# Mutating an antibody Fv against a citrate lyase acyl carrier protein

The target is the citrate lyase acyl carrier protein from Spirochaetota, possibly a single domain of it.

Target sequence: MEFIKSEAGSLESSDCLVSVEPSENFILEIVSTVDKQFHELIINDIKSTIEKFKNQHGISELPLKVKIEDRGALSFALKARVMTALSRSIKR

Starting Fv: VH: QVQLQESGPGLVAPSQSLSITCTVSGFSLSNASVNWVRQPPGKGLEWLGMIRYTGSTSYNSALKSRLSISKDNSKSQVFLKMNSLHTDDTARYYCAREDDWYIAYWGQGTTVTVSS VL: DIVLTQSPASLSASVGETVTITCRASGNIRTNLAWYQQKQGKSPQLLVYYAVLRHDGVPSRFSGSGSGTQYSLKINSLQPDDFGSYYCQHHIRRYTFGGGTKLEIK

The site spans a strand around Leu28, a helix running past Ile43, Lys47 and Lys54, and two loops, one holding Glu24 to Phe26 and the other Ser60 and Glu61. Antibody residues carry a VH or VL label and are numbered sequentially along each chain, while unlabelled residues belong to the target. All structures and effects described here come from computation, and none has been measured by experiment.

## Round 1: VH Asp100Ser / VL Arg30Tyr

VH Asp100, in CDR-H3, lies against Phe26, Glu61 and Leu62 and forms a salt bridge with Lys54, but also sits near the negative charge of Glu51. VL Arg30, in CDR-L1, pairs with Glu29 while close to the positive Lys65.

The variant ranks far higher than the starting design and becomes the current lead, so both mutations carry forward. VH Ser100 keeps Phe26 and hydrogen-bonds to Lys54 and the backbone of Ser60 and Leu62. VL Tyr30 rests on Glu29. Each mutation gives up a salt bridge but removes a like-charge pairing, which may be the benefit, though their shares cannot be separated.

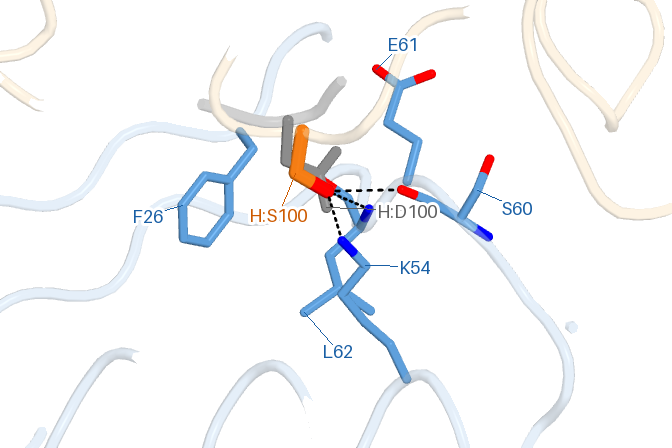
VH Asp100Ser among Phe26, Lys54, Ser60, Glu61 and Leu62, with the old side chain gray, the new one orange and target residues blue. Each close-up shows one of several predicted models, with close polar atoms joined by dashes; the text follows the consensus of the predictions, so the two can differ.

## Round 2: VH Ala32Leu / VL Tyr50Trp

VH Ala32, in CDR-H1, only grazes Ser60. VL Tyr50, in CDR-L2, covers Leu28, Ile30 and Ile43 and hydrogen-bonds to the Leu28 backbone.

This pair ranks lower than the current lead. VL Trp50 contacts Phe26 and Leu28, losing both isoleucines and the hydrogen bond. VH Leu32 hardly reaches Glu61, and neighbouring VH Asn31 loses its hold on Gly58 and Ser60. The larger ring may fit the hydrophobic patch poorly, or the leucine may disturb CDR-H1.

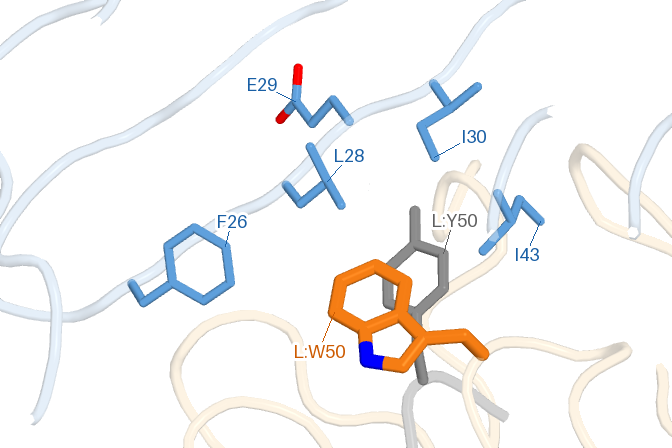
VL Tyr50Trp beside Phe26, Leu28, Glu29, Ile30 and Ile43.

## Round 3: VL Tyr49Trp / VL His91Trp

The framework residue VL Tyr49 lies along Lys47 and hydrogen-bonds to it. VL His91, in CDR-L3, makes hydrogen bonds with Asn25 and the Phe26 backbone.

The ranking is about the same, and the lead stays. VL Trp49 trades its hydrogen bond for contact with Ile43, while VL Trp91 reproduces both bonds of the histidine. There seems to be room for larger aromatics here, but no net reward.

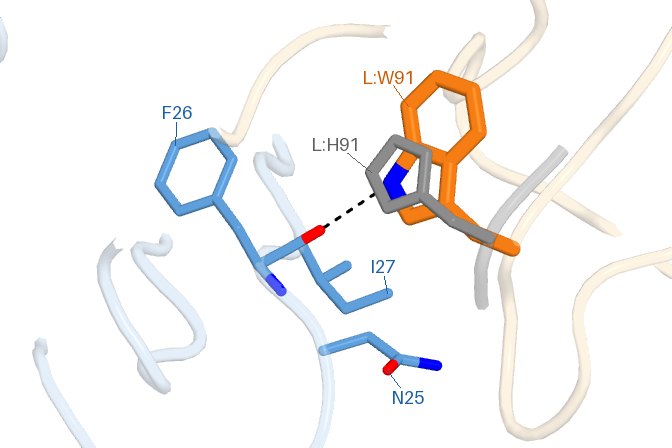
VL His91Trp next to Asn25, Phe26 and Ile27.

## Round 4: VH Glu98Lys / VL Ile92Gly

VH Glu98, in CDR-H3, bonds to Ser60 through its backbone and presses against Glu61, acid against acid. VL Ile92, in CDR-L3, leans on Ile27.

With both mutations the design ranks higher and takes over as the current lead. VH Lys98 has no lasting target contact, so any benefit from it probably comes from removing repulsion. VL Gly92 gives up Ile27 and gains a backbone hydrogen bond to Asn25. In CDR-H2, VH Arg52 regains a salt bridge with Glu24 and VH Tyr53 settles against Glu61. Either mutation could be responsible.

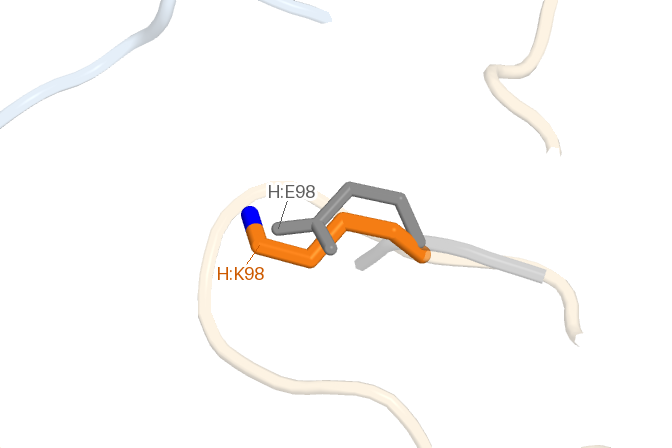
VH Glu98Lys, with the old binder laid onto the new pose and no target residue near enough to draw.

## Round 5: VH Ser58Ile / VL Tyr50Lys

VH Ser58, in CDR-H2, just brushes Glu24. VL Tyr50 still sits over Leu28, Ile30 and Ile43 with its bond to the Leu28 backbone.

The result ranks far lower and is dropped. VL Lys50 preserves the hydrogen bond and touches Leu28 and Ile43, but loses Ile30, while VH Ile58 makes no stable contact. A flexible, charged side chain is probably a poor cover for this hydrophobic patch, even with the bond intact.

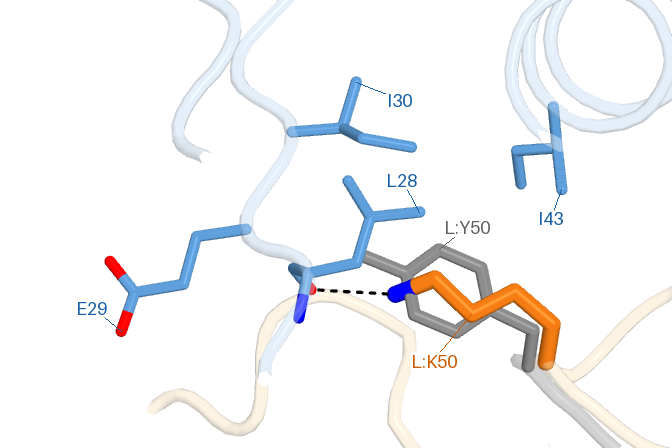
VL Tyr50Lys with Leu28, Glu29, Ile30 and Ile43.

## Round 6: VH Ser100Phe / VL Tyr30Trp

In the current lead, VH Ser100 touches Phe26 and hydrogen-bonds to Lys54, and VL Tyr30 lies on Glu29 and Val31.

The bulkier pair ranks lower, leaving the lead unchanged. VH Phe100 reaches Phe26, Ile50, Lys54 and Leu62 but cannot make the serine's hydrogen bond. VL Trp30 keeps the tyrosine's partners, and VL Val52 and VL Leu53 come away from Glu40. The added bulk may shift the Fv enough to cancel the extra packing.

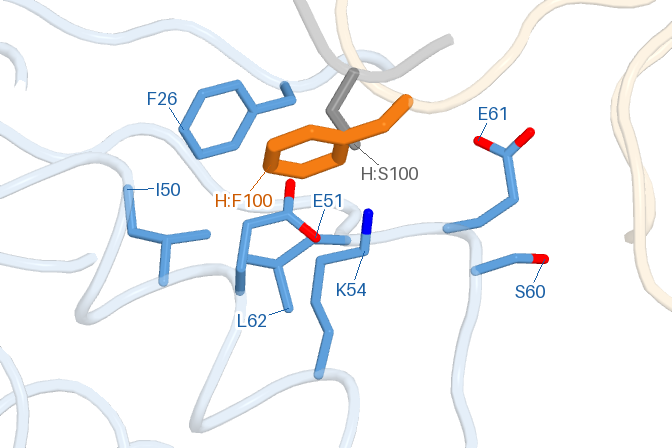
VH Ser100Phe among Phe26, Ile50, Glu51, Lys54, Ser60, Glu61 and Leu62.

## Round 7: VH Tyr53Trp / VL Tyr30Arg

VH Tyr53 rests on Glu61 and hydrogen-bonds to its backbone. VL Tyr30 covers Glu29 and Val31 on the strand.

This variant ranks far lower and is set aside. VH Trp53 extends to Pro63 but loses the hydrogen bond. VL Arg30 restores the original salt bridge with Glu29 and lets go of Val31. A ring lying along the strand may be worth more than an exposed ion pair, although the tryptophan could also explain the fall.

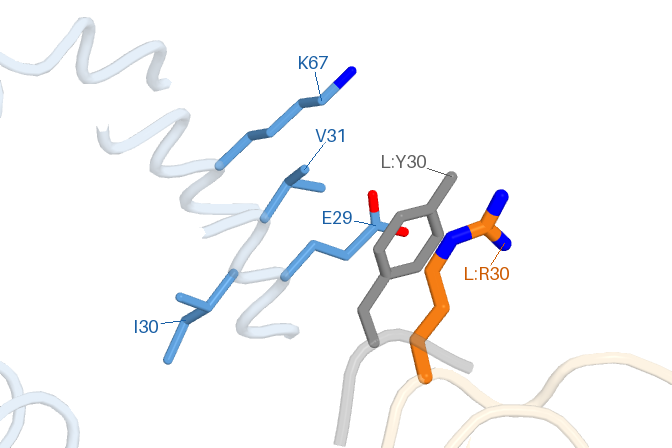
VL Tyr30Arg beside Glu29, Ile30, Val31 and Lys67.

## Round 8: VH Trp101Asp / VL Tyr95His

VH Trp101, in CDR-H3, nestles among Phe26, Leu28, Lys47 and Ile50 and donates a hydrogen bond to Glu51. VL Tyr95, in CDR-L3, scarcely meets Asn25.

The design ranks far lower than the current lead. VH Asp101 retains only Phe26, and VL His95 has no persistent contact. Since VL Tyr95 touched so little, the likelier cause is the emptying of a largely hydrophobic pocket between strand and helix.

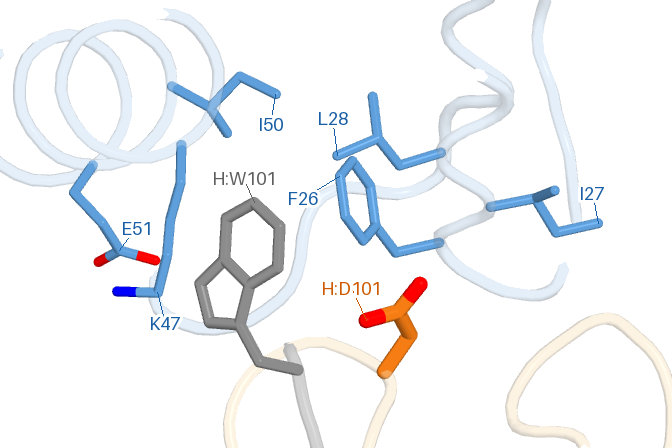
VH Trp101Asp with Phe26, Ile27, Leu28, Lys47, Ile50 and Glu51.

## Round 9: VH Tyr102Pro / VL Arg93Asp

VH Tyr102 follows the CDR-H3 tryptophan and has no regular target contact. VL Arg93, in CDR-L3, bonds to Asn25 through its backbone.

Together the mutations rank far lower, and neither is kept. VL Asp93 maintains that bond and adds contact with Ile27. VH Pro102 remains off the target, but VH Trp101 loses Ile50 and its bond to Glu51. Proline may distort the loop that positions the tryptophan, and an added acid may also be unwelcome on this glutamate-rich surface.

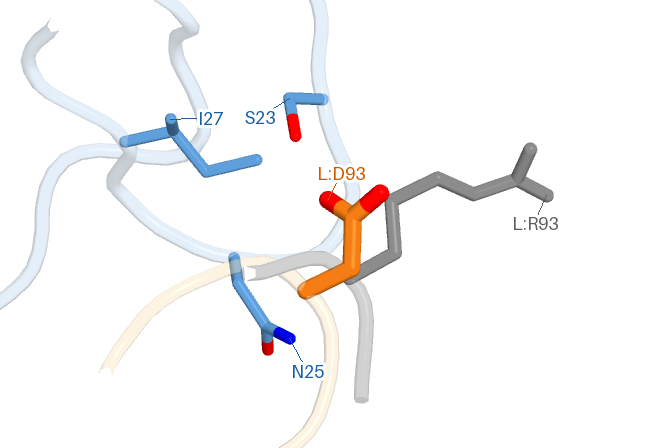
VL Arg93Asp near Ser23, Asn25 and Ile27.

## Round 10: VH Tyr53Trp / VH Ser58His

Both positions are in CDR-H2, where VH Tyr53 contacts Glu61 and bonds to its backbone, and VH Ser58 skims Glu24.

The pair ranks far lower, so the lead holds. VH His58 gains a hydrogen bond to Glu24, while VH Trp53 again touches Glu61 and Pro63 without the backbone bond. Two poor results with different partners suggest that tryptophan suits this spot badly, though it is not tested alone.

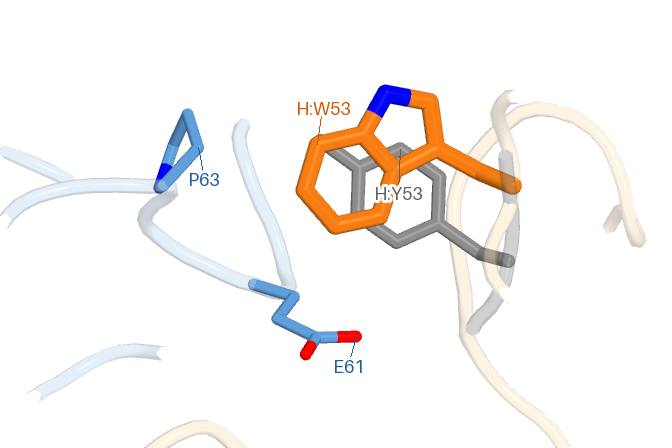
VH Tyr53Trp against Glu61 and Pro63.

## Round 11: VL Thr31Gly / VL Tyr50Phe

VL Thr31, in CDR-L1, is at the fringe of Ile30 and Ile43. VL Tyr50 packs against both and Leu28, with its hydroxyl bonded to the Leu28 backbone.

This design ranks about level with the current lead and does not replace it. VL Gly31 loses touch with the target. VL Phe50 lacks the hydrogen bond but keeps all three hydrophobic partners. Set beside the tryptophan and lysine variants, this suggests that the fit of a six-membered ring matters more than the hydroxyl.

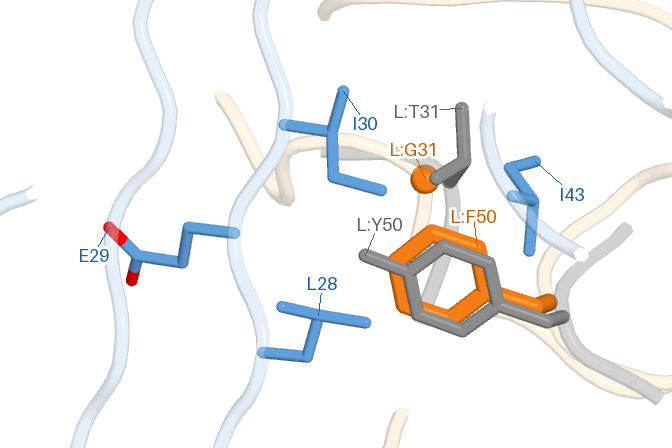
VL Tyr50Phe and VL Thr31Gly with Leu28, Glu29, Ile30 and Ile43.

## Round 12: VH Ser33His / VL Tyr30Arg

VH Ser33, in CDR-H1, has no consistent target contact in the current lead. VL Tyr30 spans Glu29 and Val31.

The variant ranks far lower and is discarded. VH His33 meets Glu61, and VH Tyr53 loses its bond there. VL Arg30 once more exchanges Val31 for a salt bridge with Glu29. Its second poor showing, with a different partner, strengthens the inference that tyrosine suits this position better.

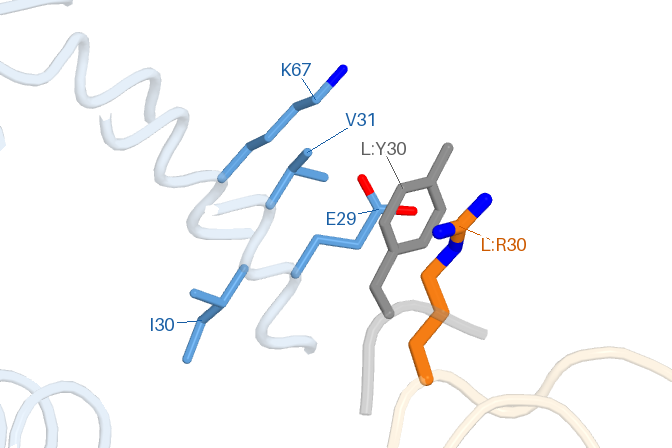
VL Tyr30Arg alongside Glu29, Ile30, Val31 and Lys67.

## Round 13: VH Asn31Ser / VH Trp101Arg

VH Asn31, in CDR-H1, now makes only glancing contact with Ser60. VH Trp101 fills the space between Phe26, Leu28, Lys47 and Ile50 and bonds to Glu51.

This combination ranks far lower and is not retained. The model cannot place the Fv reliably, so no new contacts can be read. Losing the indole, and bringing a positive charge toward Lys47, is a plausible but uncertain cause.

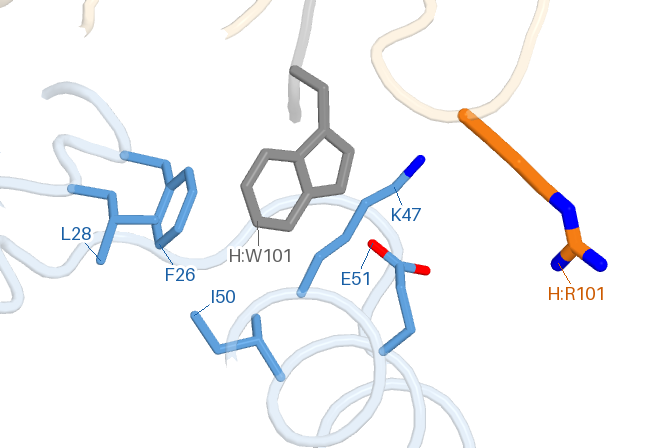
VH Trp101Arg, with the variant laid onto the earlier design's pose, among Phe26, Leu28, Lys47, Ile50 and Glu51.

## Round 14: VH Trp101Glu / VL Tyr95Asn

VH Trp101 again starts in its pocket, bonded to Glu51, and VL Tyr95 at the edge of Asn25.

Against the current lead, the design ranks far lower. VH Glu101 forms a salt bridge with Lys47 but sits near Glu51 and abandons Phe26, Leu28 and Ile50. VL Asn95 makes no lasting contact. Charge of either sign appears unable to stand in for the tryptophan's hydrophobic surface.

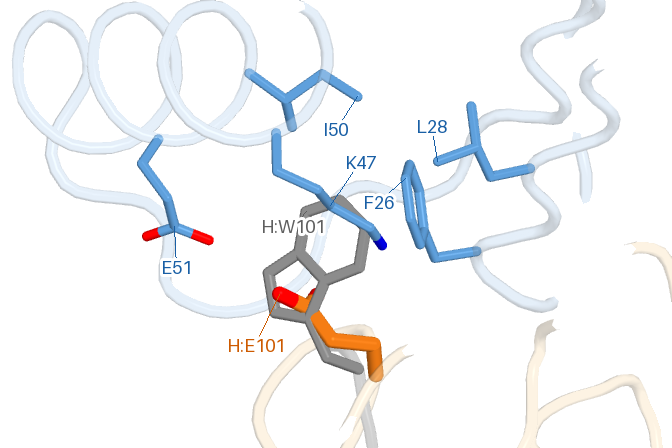
VH Trp101Glu with Phe26, Leu28, Lys47, Ile50 and Glu51.

## Round 15: VH Asn31Arg / VH Tyr53His

VH Asn31 barely reaches Ser60, while VH Tyr53 lies on Glu61 and bonds to its backbone.

The variant ranks higher and becomes the current lead. VH Arg31 packs against Ser60 and hydrogen-bonds to it through its own backbone, and VH Met50 gains contact with Asn25. VH His53 only grazes Glu61, so the tyrosine's bond is evidently dispensable, and the trouble with tryptophan may instead be its size. A firmer hold on Ser60 could explain the gain, but neither mutation is isolated.

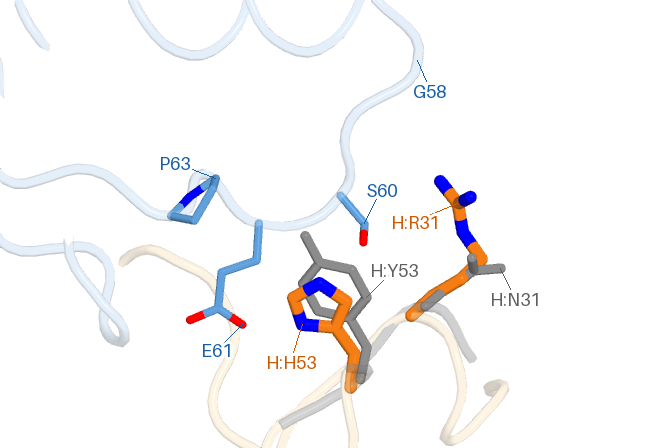
VH Asn31Arg and VH Tyr53His near Gly58, Ser60, Glu61 and Pro63.

## The final design

The round 15 design is the best overall. It carries VH Asn31Arg / VH Tyr53His / VH Glu98Lys / VH Asp100Ser / VL Arg30Tyr / VL Ile92Gly, ranks far higher than the start and has a confidently predicted interface.

Final Fv: VH: QVQLQESGPGLVAPSQSLSITCTVSGFSLSRASVNWVRQPPGKGLEWLGMIRHTGSTSYNSALKSRLSISKDNSKSQVFLKMNSLHTDDTARYYCARKDSWYIAYWGQGTTVTVSS VL: DIVLTQSPASLSASVGETVTITCRASGNIYTNLAWYQQKQGKSPQLLVYYAVLRHDGVPSRFSGSGSGTQYSLKINSLQPDDFGSYYCQHHGRRYTFGGGTKLEIK

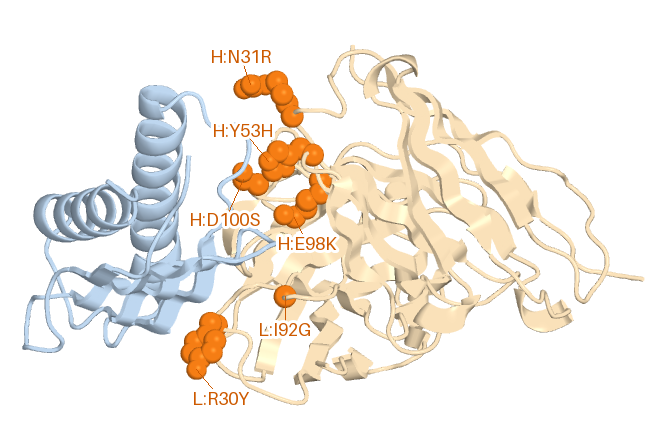
The final complex, with the target pale blue, the Fv pale orange and side chains that differ from the start as orange spheres.

## What this target wants from a binder

The predictions favor aromatic side chains on the strand and the neighbouring helix. Tryptophan at VH 101 fills the pocket of Phe26, Leu28, Lys47 and Ile50 and bonds to Glu51. Tyrosine or phenylalanine suits VL 50 over Leu28, and tyrosine at VL 30 lies along Glu29, Ile30 and Lys67. VL Val52 and VL Leu53 add contact with the helix at Glu40.

Around these, the favored contacts are mostly polar. A small, neutral serine at VH 100 bonds to Lys54, VL Tyr49 bonds to Lys47, and VH Arg52 pairs with Glu24. Backbone bonds run from VH Arg31 to Ser60 and from VL Gly92 and VL Arg93 to Asn25.

The predictions disfavor acids close to Glu51 or Glu61, charged replacements for the key aromatics, tryptophan at VH 53 or VL 50, phenylalanine at VH 100, and proline beside VH Trp101. Because every mutation comes paired with another, these preferences are inferences, firmest where they recur. Across the rounds, a new salt bridge does not make up for lost aromatic packing.